Substitutions in an antibody Fv against a bacterial FAS1 domain-containing protein

The target is a bacterial FAS1 domain-containing protein, or one domain of it: MTAADLVDTLKGEGPFTVFAPSDDAFAALPEGTVETLVKPENKDRLTAILLLHVLPGKVMAADVAGQVLDPGTAGGATVHIDGSNGVTVNAANVVTADIECTNGVIHVIDAVLLPSG

The starting binder is an antibody Fv: VH: DVQLQESGPSLVKPSQTLSLTCSVTGDSITRHGWSWIRKFPGNRLEYMGYVFSRRFAIYNPSLKSRISITRDTSKNQYYLDLNSVTTEDTATYYCANNTLEYWGQGTLVTVSA VL: DIVLTQSPATLSVTPGNSVSLSCRASQSVGDYLHWYQQKSHESPRLLIKYASRRASGIPSRFRGRGRGTRFRLSINSVETEDFGMYFCQQSLETNPTFGGGTKLEIK

In silico complex, binder last:
């Protein structure tokens, strides 16, 4: 499943919360990481990474302010959200919160969410 | 506080469709993804797939042509349909959330002529 | 598919003694490895999540360790309620897989 496939599948459904890495977040990945993950043999790994960025329901920054949560993602793994001082998702900071769209909300994060951190 | 309970037939004939219901209490079905898992005689566990939303489900490739997992948010229930069963589908079937933290009690389904 | 191989298949122990169960993955799963207990006529019970984190309500005598391809579940001072099946499960991919299980039985 590619990112475009995920968008099409979720279109018209919702609400969802999406953590969208910035261009700088992608640039911070080790060299060759994207090229490796897009290989056909890594399709299931790439899908799991993409699904780590999607939560069920609409989770606004105000909903997590002062909270520490471990919600389940679309892929079944959990992420660690800490709203104590700004908002973090695992090791990533939310740099632009609460971008509303018709079927949910997008939060821009400064690192790509990966399994094993 | 989330509780799951499987219901459905205990006996299904070969070539028929096995249909099971999971009733969820203690939380809204929209707050999680929902899975089906089965345990064969001999204690082998197999993940069957999950549903995340009305149009988003992911299935075990070995079952992909025969399986459907759907949900009904108004009833707080989700369902398993497994087509064209054989005696090899005899197993205890469990519902669970997609992080596999909350499990139902399991229901034994026997496929026999 | 990621194959999880558990050993030993059966482990006999006298209550009060300690045991260690192994799970090996055919490729690295990072720390996306979980442990379940299943007693006779019960559903699986999550014991350890993400290799080493005890689930809520799990006694401290259960400890998980490992990363990558090699994982262990330790049970210190086994109690009579601990007998049953133990399964490891990986969640790195969207199609999780389980190990074949270790049966813990009274010696």
């Amino acid at each position: 499943m590619t990112a475009a496939d995920l968008v099409d599948t979720l279109k018209g459904e919702g609400p969802f919360t999406v953590f969208a890495p910035s261009d700088d977040a992608f640039a911070a990945l080790p060299e060759g990481t994207v090229e490796t993950l897009v290989k056909p043999e890594n399709k299931d790994r790439l899908t799991a990474i993409l699904l780590l960025h999607v939560l069920p329901g609409k989770v606004m920054a105000a909903d997590v302010a002062g909270q520490v949560l471990d919600p389940g993602t679309a892929g079944g793994a959990t992420v660690h959200i800490d709203g104590s001082n700004g908002v973090t998702v695992n090791a990533a900071n939310v740099v632009t919160a609460d971008i509303e769209c018709t079927n949910g909300v997008i939060h821009v994060i400064d690192a790509v969410l990966l399994p094993s951190g | 506080d989330v509780q799951l309970q499987e219901s459905g037939p205990s006996l299904v004939k070969p070539s028929q469709t096995l249909s099971l219901t999971c009733s969820v209490t203690g939380d809204s079905i929209t707050r999680h993804g929902w899975s089906w898992i089965r345990k064969f005689p001999g204690n082998r566990l197999e993940y069957m797939g999950y549903v995340f939303s009305r149009r988003f489900a992911i299935y075990n490739p070995s079952l992909k042509s025969r399986i459907s997992i759907t949900r009904d948010t108004s009833k707080n229930q989700y369902y398993l349909d497994l087509n064209s069963v054989t005696t090899e589908d005899t197993a205890t079937y469990y519902c669970a959330n997609n992080t596999l933290e909350y499990w139902g009690q399991g229901t034994l389904v026997t496929v026999s002529a | 598919d990621i194959v999880l191989t558990q050993s030993p298949a059966t482990l006999s122990v006298t209550p009060g003694n300690s045991v260690s169960l192994s799970c090996r993955a055919s490729q690295s799963v990072g720390d996306y490895l979980h442990w379940y207990q299943q007693k006779s006529h019960e559903s699986p019970r999550l014991l350890i999540k993400y290799a080493s984190r005890r689930a809520s309500g799990i006694p401290s005598r259960f400890r998980g360790r490992g990363r990558g391809t090699r994982f262990r579940l330790s049970i210190n001072s086994v109690e009579t309620e601990d007998f049953g099946m133990y399964f490891c499960q990986q969640s790195l991919e969207t199609n999780p897989t389980f190990g074949g299980g270790t049966k813990l039985e009274i010696k």

The site includes the target's helical Asp8 to Leu10, nearby Glu13, a hydrophobic strand patch of Phe16, Val54 and Pro56, the loop from Asp70 to Thr78, helical Asp44 and Arg45, and Pro115 near the C-terminus. Numbering runs sequentially along each chain. All structures and binding effects here are computed, and only experiments could confirm them. Each step modifies the parent sequence, meaning the best design so far.

Does changing heavy-chain arginine 55 to glycine and light-chain glycine 30 to aspartate retain, exceed or fall short of the starting binding? It is predicted to fall far short. Heavy-chain Arg55 forms a salt bridge with target Glu13 and hydrogen-bonds to the target backbone at Asp8 and Lys11. Glycine has no side chain for this, but the variant cannot be placed reliably, and either substitution could be responsible.

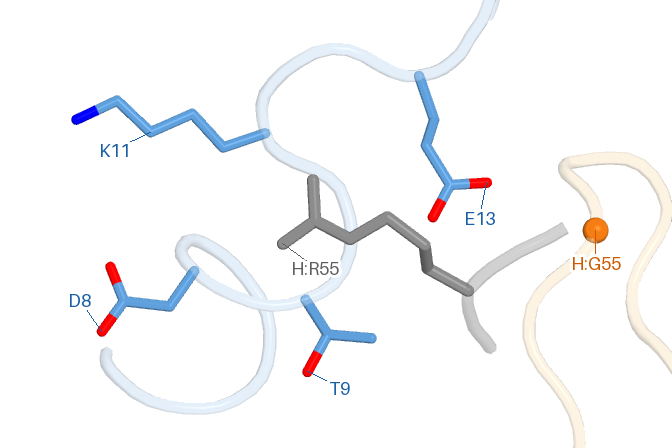
Heavy-chain arginine 55 to glycine is overlaid on the parent's pose, old residue gray and new orange, with target Asp8, Lys11 and Glu13 in blue. Dashes in these pictures mark polar contacts in a single prediction; only those that persist from model to model count as bonds in the text.

Is light-chain glycine 30 to histidine a good or bad idea for binding? Bad: predicted binding drops. The glycine only grazes target Ser116, and the histidine variant's placement is uncertain, so contacts do not explain the loss.

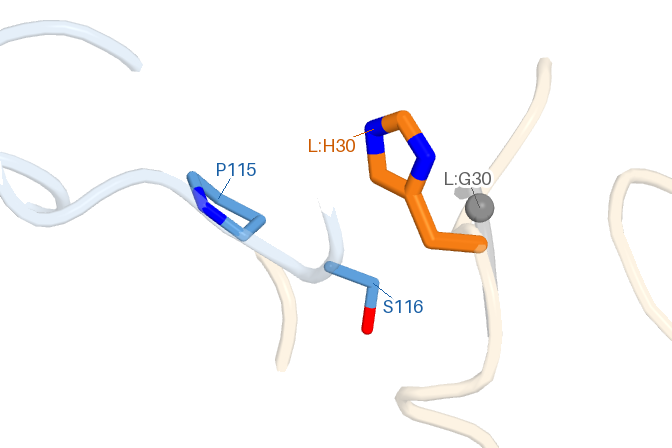
Light-chain glycine 30 to histidine appears with target Pro115 and Ser116.

How does heavy-chain arginine 55 to tyrosine, with heavy-chain phenylalanine 56 to histidine, look for binding? Very poor: modelled binding deteriorates sharply. Heavy-chain Phe56 rests against target Met1, Leu6, Thr9, Leu10 and Leu51. Polar histidine may suit that greasy patch badly, and tyrosine lacks arginine's charge, though no dependable structure confirms either explanation.

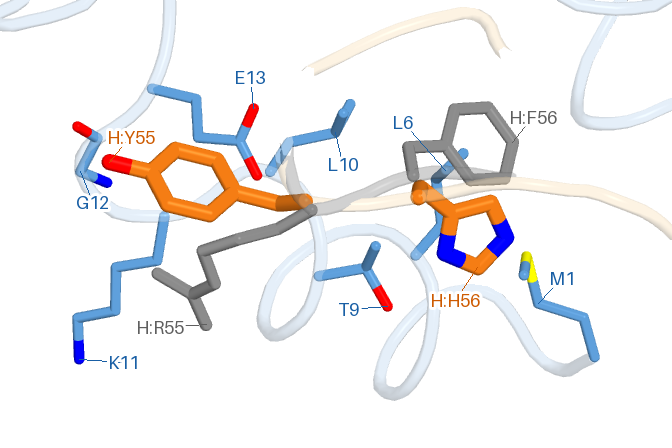
Heavy-chain arginine 55 to tyrosine and phenylalanine 56 to histidine are overlaid on the parent's pose near target Thr9, Leu10 and Glu13.

Would you expect heavy-chain phenylalanine 56 to tryptophan to loosen the binder's hold? Yes, the predicted hold loosens greatly. Tryptophan is still aromatic, so its larger ring may simply not fit where phenylalanine meets target Leu10 and Leu51. Its own contacts remain unresolved.

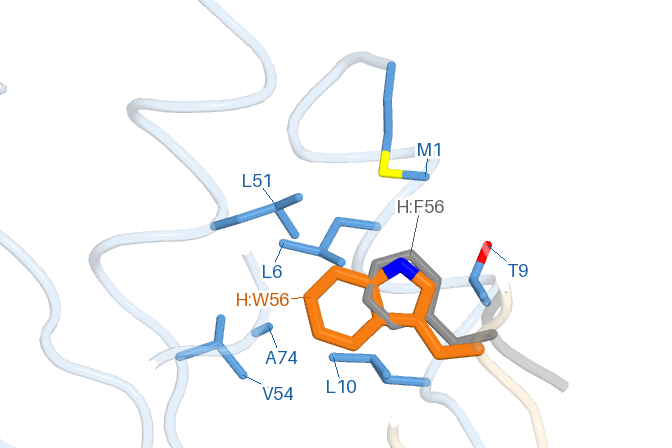
Heavy-chain phenylalanine 56 to tryptophan is overlaid on the parent's pose near target Leu6, Leu10 and Leu51.

Does changing heavy-chain arginine 55 to aspartate and heavy-chain asparagine 98 to threonine match, beat or trail the parent sequence? It trails far behind in computed binding. Aspartate would put negative charge near target Glu13, and threonine may lose asparagine's hydrogen bonds to the target backbone at Thr73 and Ala74. Without a trustworthy model of the complex, both remain inferences.

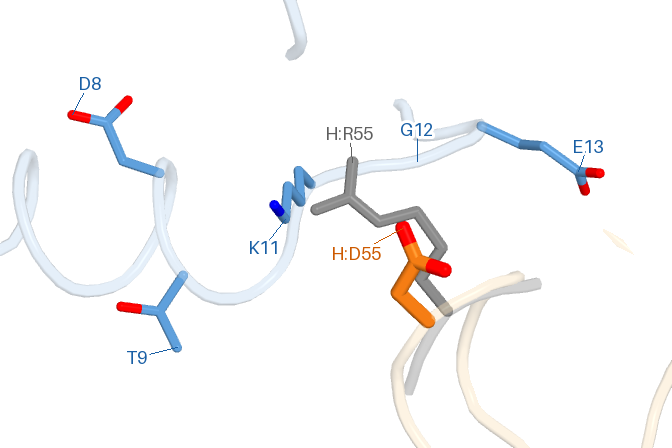
Heavy-chain arginine 55 to aspartate appears with target Asp8, Lys11 and Glu13.

Is heavy-chain phenylalanine 56 to leucine a good or bad idea? Good: predicted affinity rises. Leucine keeps only the contact with target Thr9, and heavy-chain Arg55 loses its hydrogen bond to target Asp8, so contacts do not account for the gain. Perhaps a smaller hydrophobic side chain fits more easily. This variant replaces the starting design as the parent sequence.

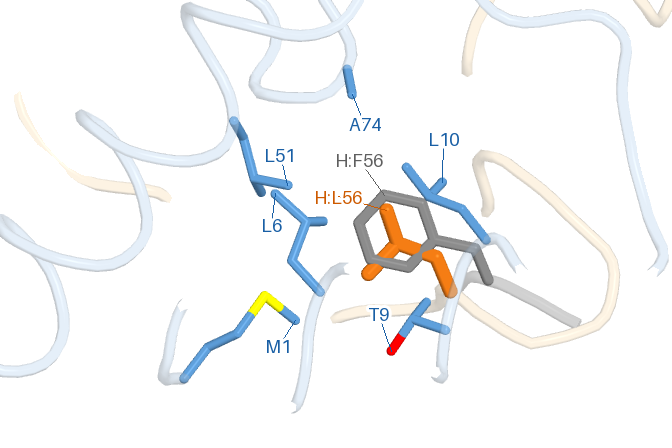
Heavy-chain phenylalanine 56 to leucine appears with target Thr9, Leu10 and Leu51.

How does light-chain glycine 30 to histidine look when paired with light-chain proline 96 to lysine? Promising: modelled binding improves, and both are carried forward. Neither old residue touches the target steadily in the parent. Histidine now lies against target Pro115, Ser116 and Gly117, lysine meets target Gly76, and heavy-chain Arg55 regains its bond to target Asp8. Histidine alone was unfavorable earlier, so its effect may depend on the lysine or on heavy-chain Leu56, or the lysine may supply the gain.

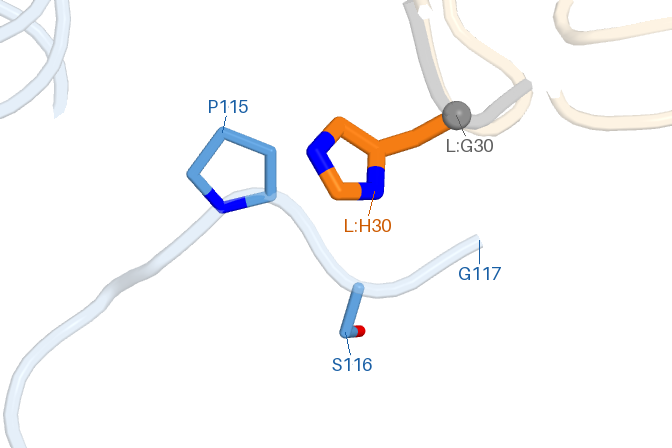
Light-chain glycine 30 to histidine appears with target Pro115, Ser116 and Gly117.

Would you expect light-chain arginine 53 to aspartate to loosen the hold? Yes, it is predicted to loosen. Arginine forms a salt bridge with target Asp70, whereas aspartate makes no lasting contact. Trading an attractive charge for a repulsive one is the likely cost.

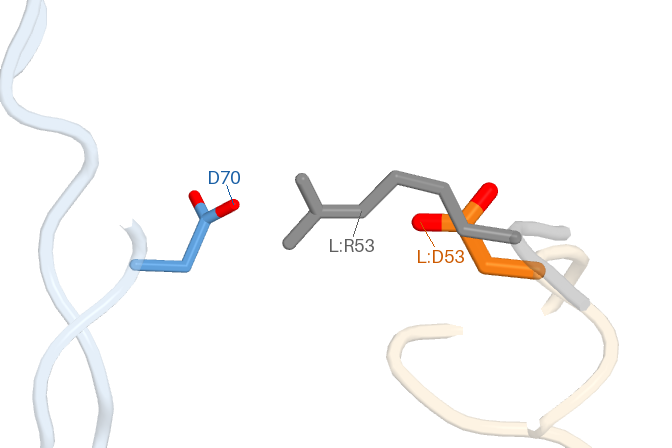
Light-chain arginine 53 to aspartate appears with target Asp70.

Does light-chain leucine 92 to glutamine retain, exceed or fall short of the parent's binding? It falls short in the prediction. Leucine nestles against target Arg45 and Pro115, while glutamine keeps only the former. A new hydrogen bond from light-chain Asp31 to target Ser116 apparently cannot repay the lost nonpolar contact with the proline ring.

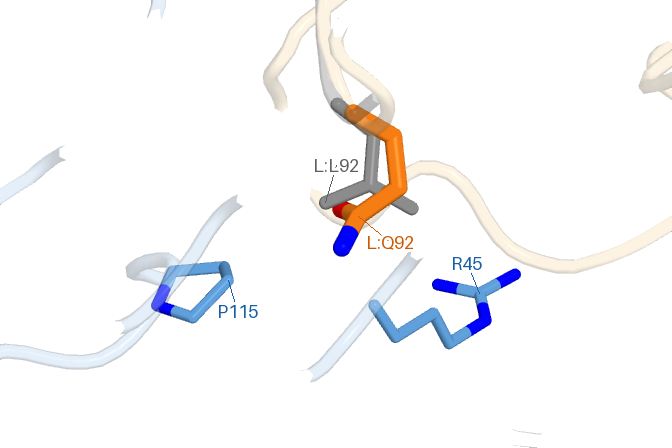
Light-chain leucine 92 to glutamine appears with target Arg45 and Pro115.

Is heavy-chain leucine 56 to threonine a good or bad idea? Bad: computed binding drops steeply. Leucine leans on target Thr9, while the variant finds no convincing placement. Threonine is probably too short and polar for this largely hydrophobic neighborhood.

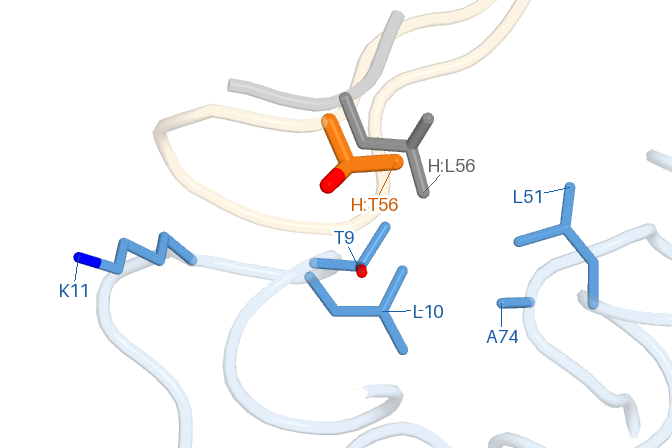
Heavy-chain leucine 56 to threonine appears with target Thr9, Leu10 and Leu51.

How does heavy-chain leucine 56 to glycine look? Very poor: predicted binding deteriorates greatly, and the complex's geometry becomes uncertain. Glycine removes the side chain that meets target Thr9 and may also make the binder's loop too flexible.

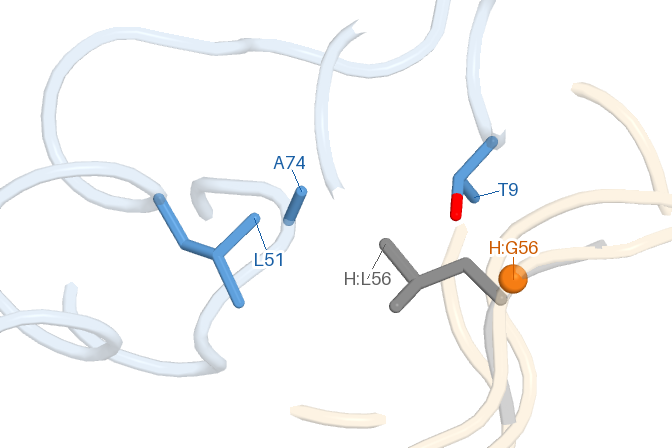
Heavy-chain leucine 56 to glycine appears with target Thr9, Leu51 and Ala74.

Would you expect heavy-chain tyrosine 50 to histidine, with heavy-chain asparagine 98 to alanine, to loosen the hold? No, the modelled hold is about the same. Histidine preserves tyrosine's hydrogen bond to the backbone of target Ala74, while alanine gives up most of asparagine's contact with target Gly76. Gains elsewhere, including a hydrogen bond from light-chain Lys96 to the backbone of target Gly75, may compensate. The parent sequence stays.

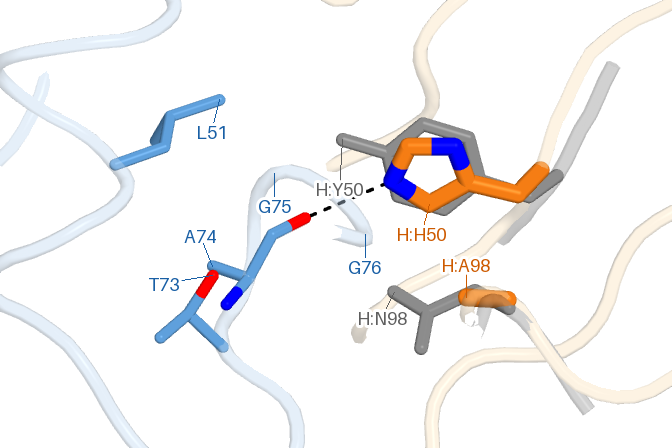
Heavy-chain tyrosine 50 to histidine and asparagine 98 to alanine appear with target Thr73 through Gly76.

Does heavy-chain arginine 55 to aspartate, by itself, match, beat or trail the parent sequence? Its predicted binding trails by a wide margin. Arginine hydrogen-bonds to the backbone of target Asp8 and lies along target Thr9. Aspartate merely brushes target Thr9 and Lys11, and neighboring heavy-chain Leu56 loses its contact too. The position seems to need a long hydrogen-bond donor.

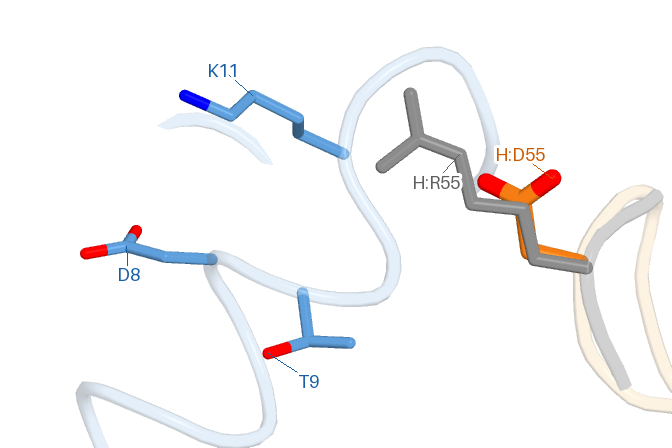
Heavy-chain arginine 55 to aspartate appears with target Asp8, Thr9 and Lys11.

Is heavy-chain tyrosine 50 to asparagine, with light-chain glutamate 93 to methionine, a good or bad idea? Bad: expected affinity drops sharply. Methionine removes a negative charge near target Asp44, which might help, but asparagine may be too short to reach target Ala74 as tyrosine and histidine do. No reliable structure emerges, and the two effects cannot be separated.

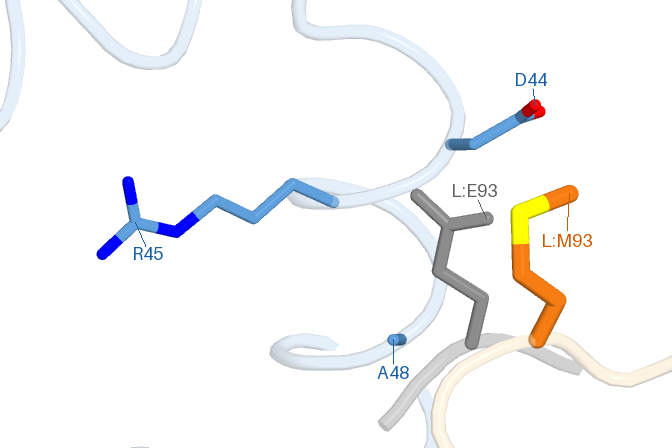
Light-chain glutamate 93 to methionine appears with target Asp44, Arg45 and Ala48.

How does light-chain leucine 92 to lysine look? Very poor: computed binding is much weaker. Lysine loses leucine's contact with target Arg45 and scarcely reaches target Pro115, against which light-chain His30 no longer rests. Repulsion from the target arginine may explain why lysine fares worse than glutamine.

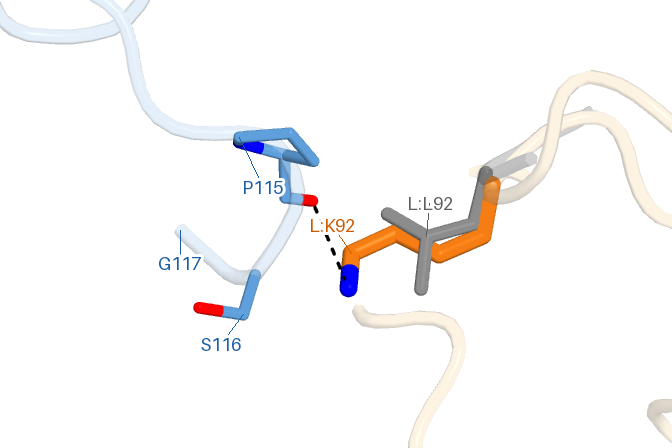
Light-chain leucine 92 to lysine appears with target Pro115, Ser116 and Gly117, the parent overlaid on the variant's pose.

Would you expect heavy-chain serine 53 to aspartate, with light-chain leucine 92 to alanine, to loosen the hold? Yes, the predicted hold is far looser. Aspartate keeps serine's contact with target Phe16 and adds hydrogen bonds to the target backbone at Glu13 and Gly14, but heavy-chain Arg54 loses its backbone bond to that glutamate. Alanine gives up leucine's close packing with target Arg45 and Pro115. That loss fits the other light-chain Leu92 results, although the aspartate may also contribute.

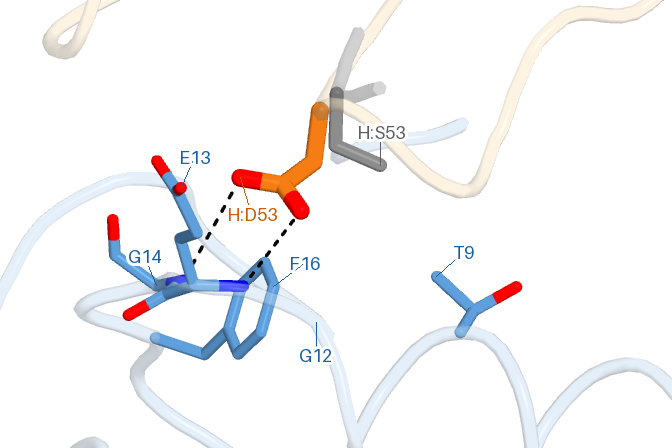
Heavy-chain serine 53 to aspartate appears with target Glu13, Gly14 and Phe16.

Does light-chain serine 28 to aspartate retain, exceed or fall short of the parent's binding? It is predicted to exceed it, and joins the parent sequence. Neither residue touches the target consistently, so contacts offer no explanation. Longer-range attraction to target Arg45 is only a possibility.

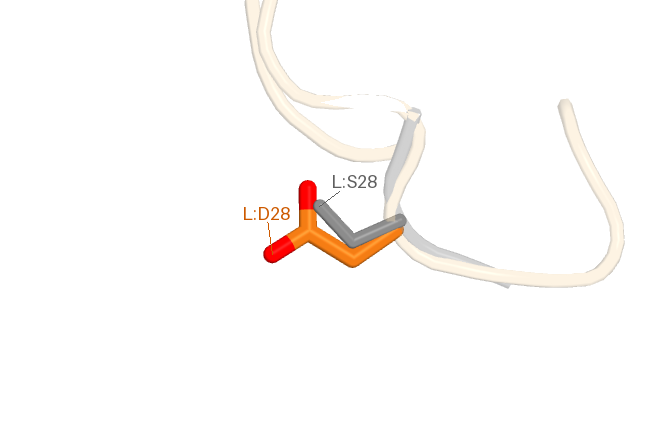
Light-chain serine 28 to aspartate appears with no target residue close enough to draw.

Is light-chain serine 91 to asparagine a good or bad idea? Neither, really: modelled binding holds about steady, and the substitution is not kept. Serine skims target Ala77, and asparagine only skims target Gly76 and Ala77. Light-chain Thr94 and Lys96 lose contacts with that same loop at little apparent cost.

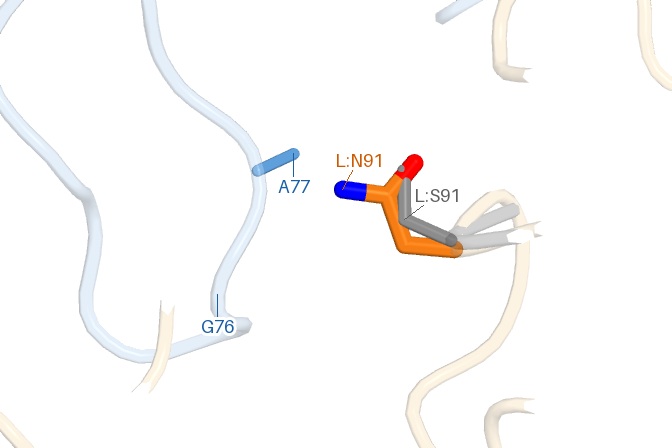
Light-chain serine 91 to asparagine appears with target Gly76 and Ala77.

The best design overall carries heavy-chain Leu56 and light-chain Asp28, His30 and Lys96. It is predicted to bind far better than the starting design, through a confidently modelled interface: VH: DVQLQESGPSLVKPSQTLSLTCSVTGDSITRHGWSWIRKFPGNRLEYMGYVFSRRLAIYNPSLKSRISITRDTSKNQYYLDLNSVTTEDTATYYCANNTLEYWGQGTLVTVSA VL: DIVLTQSPATLSVTPGNSVSLSCRASQDVHDYLHWYQQKSHESPRLLIKYASRRASGIPSRFRGRGRGTRFRLSINSVETEDFGMYFCQQSLETNKTFGGGTKLEIK

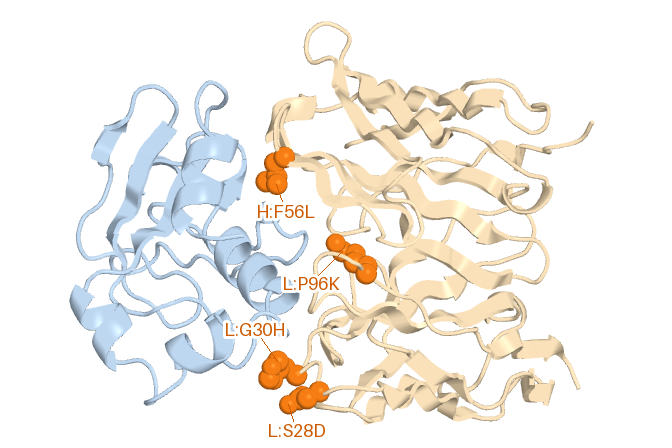
The whole final complex shows the target in pale blue and the binder in pale orange, with substituted side chains as orange spheres.

Against this target, the predictions favor arginine at heavy-chain 55 to reach the backbone of target Asp8, and a medium-sized hydrophobic side chain at heavy-chain 56, where leucine beats phenylalanine. They favor leucine at light-chain 92 against target Pro115 and arginine at light-chain 53 opposite target Asp70. Light-chain His30 and Lys96 are favored as a pair, and light-chain Asp28 for reasons that remain unclear.

Aromatic residues carry much of the remaining modelled interface. Heavy-chain Tyr50 bonds to the backbone of target Ala74, a role histidine appears able to fill. Heavy-chain Phe52 covers the target's hydrophobic strand patch, and light-chain Tyr32 and Tyr50 meet target Ala77 and Thr78, though no step tests these three.

The predictions argue against aspartate at heavy-chain 55 or light-chain 53, against very bulky, small or polar residues at heavy-chain 56, and against polar or positively charged replacements for light-chain Leu92.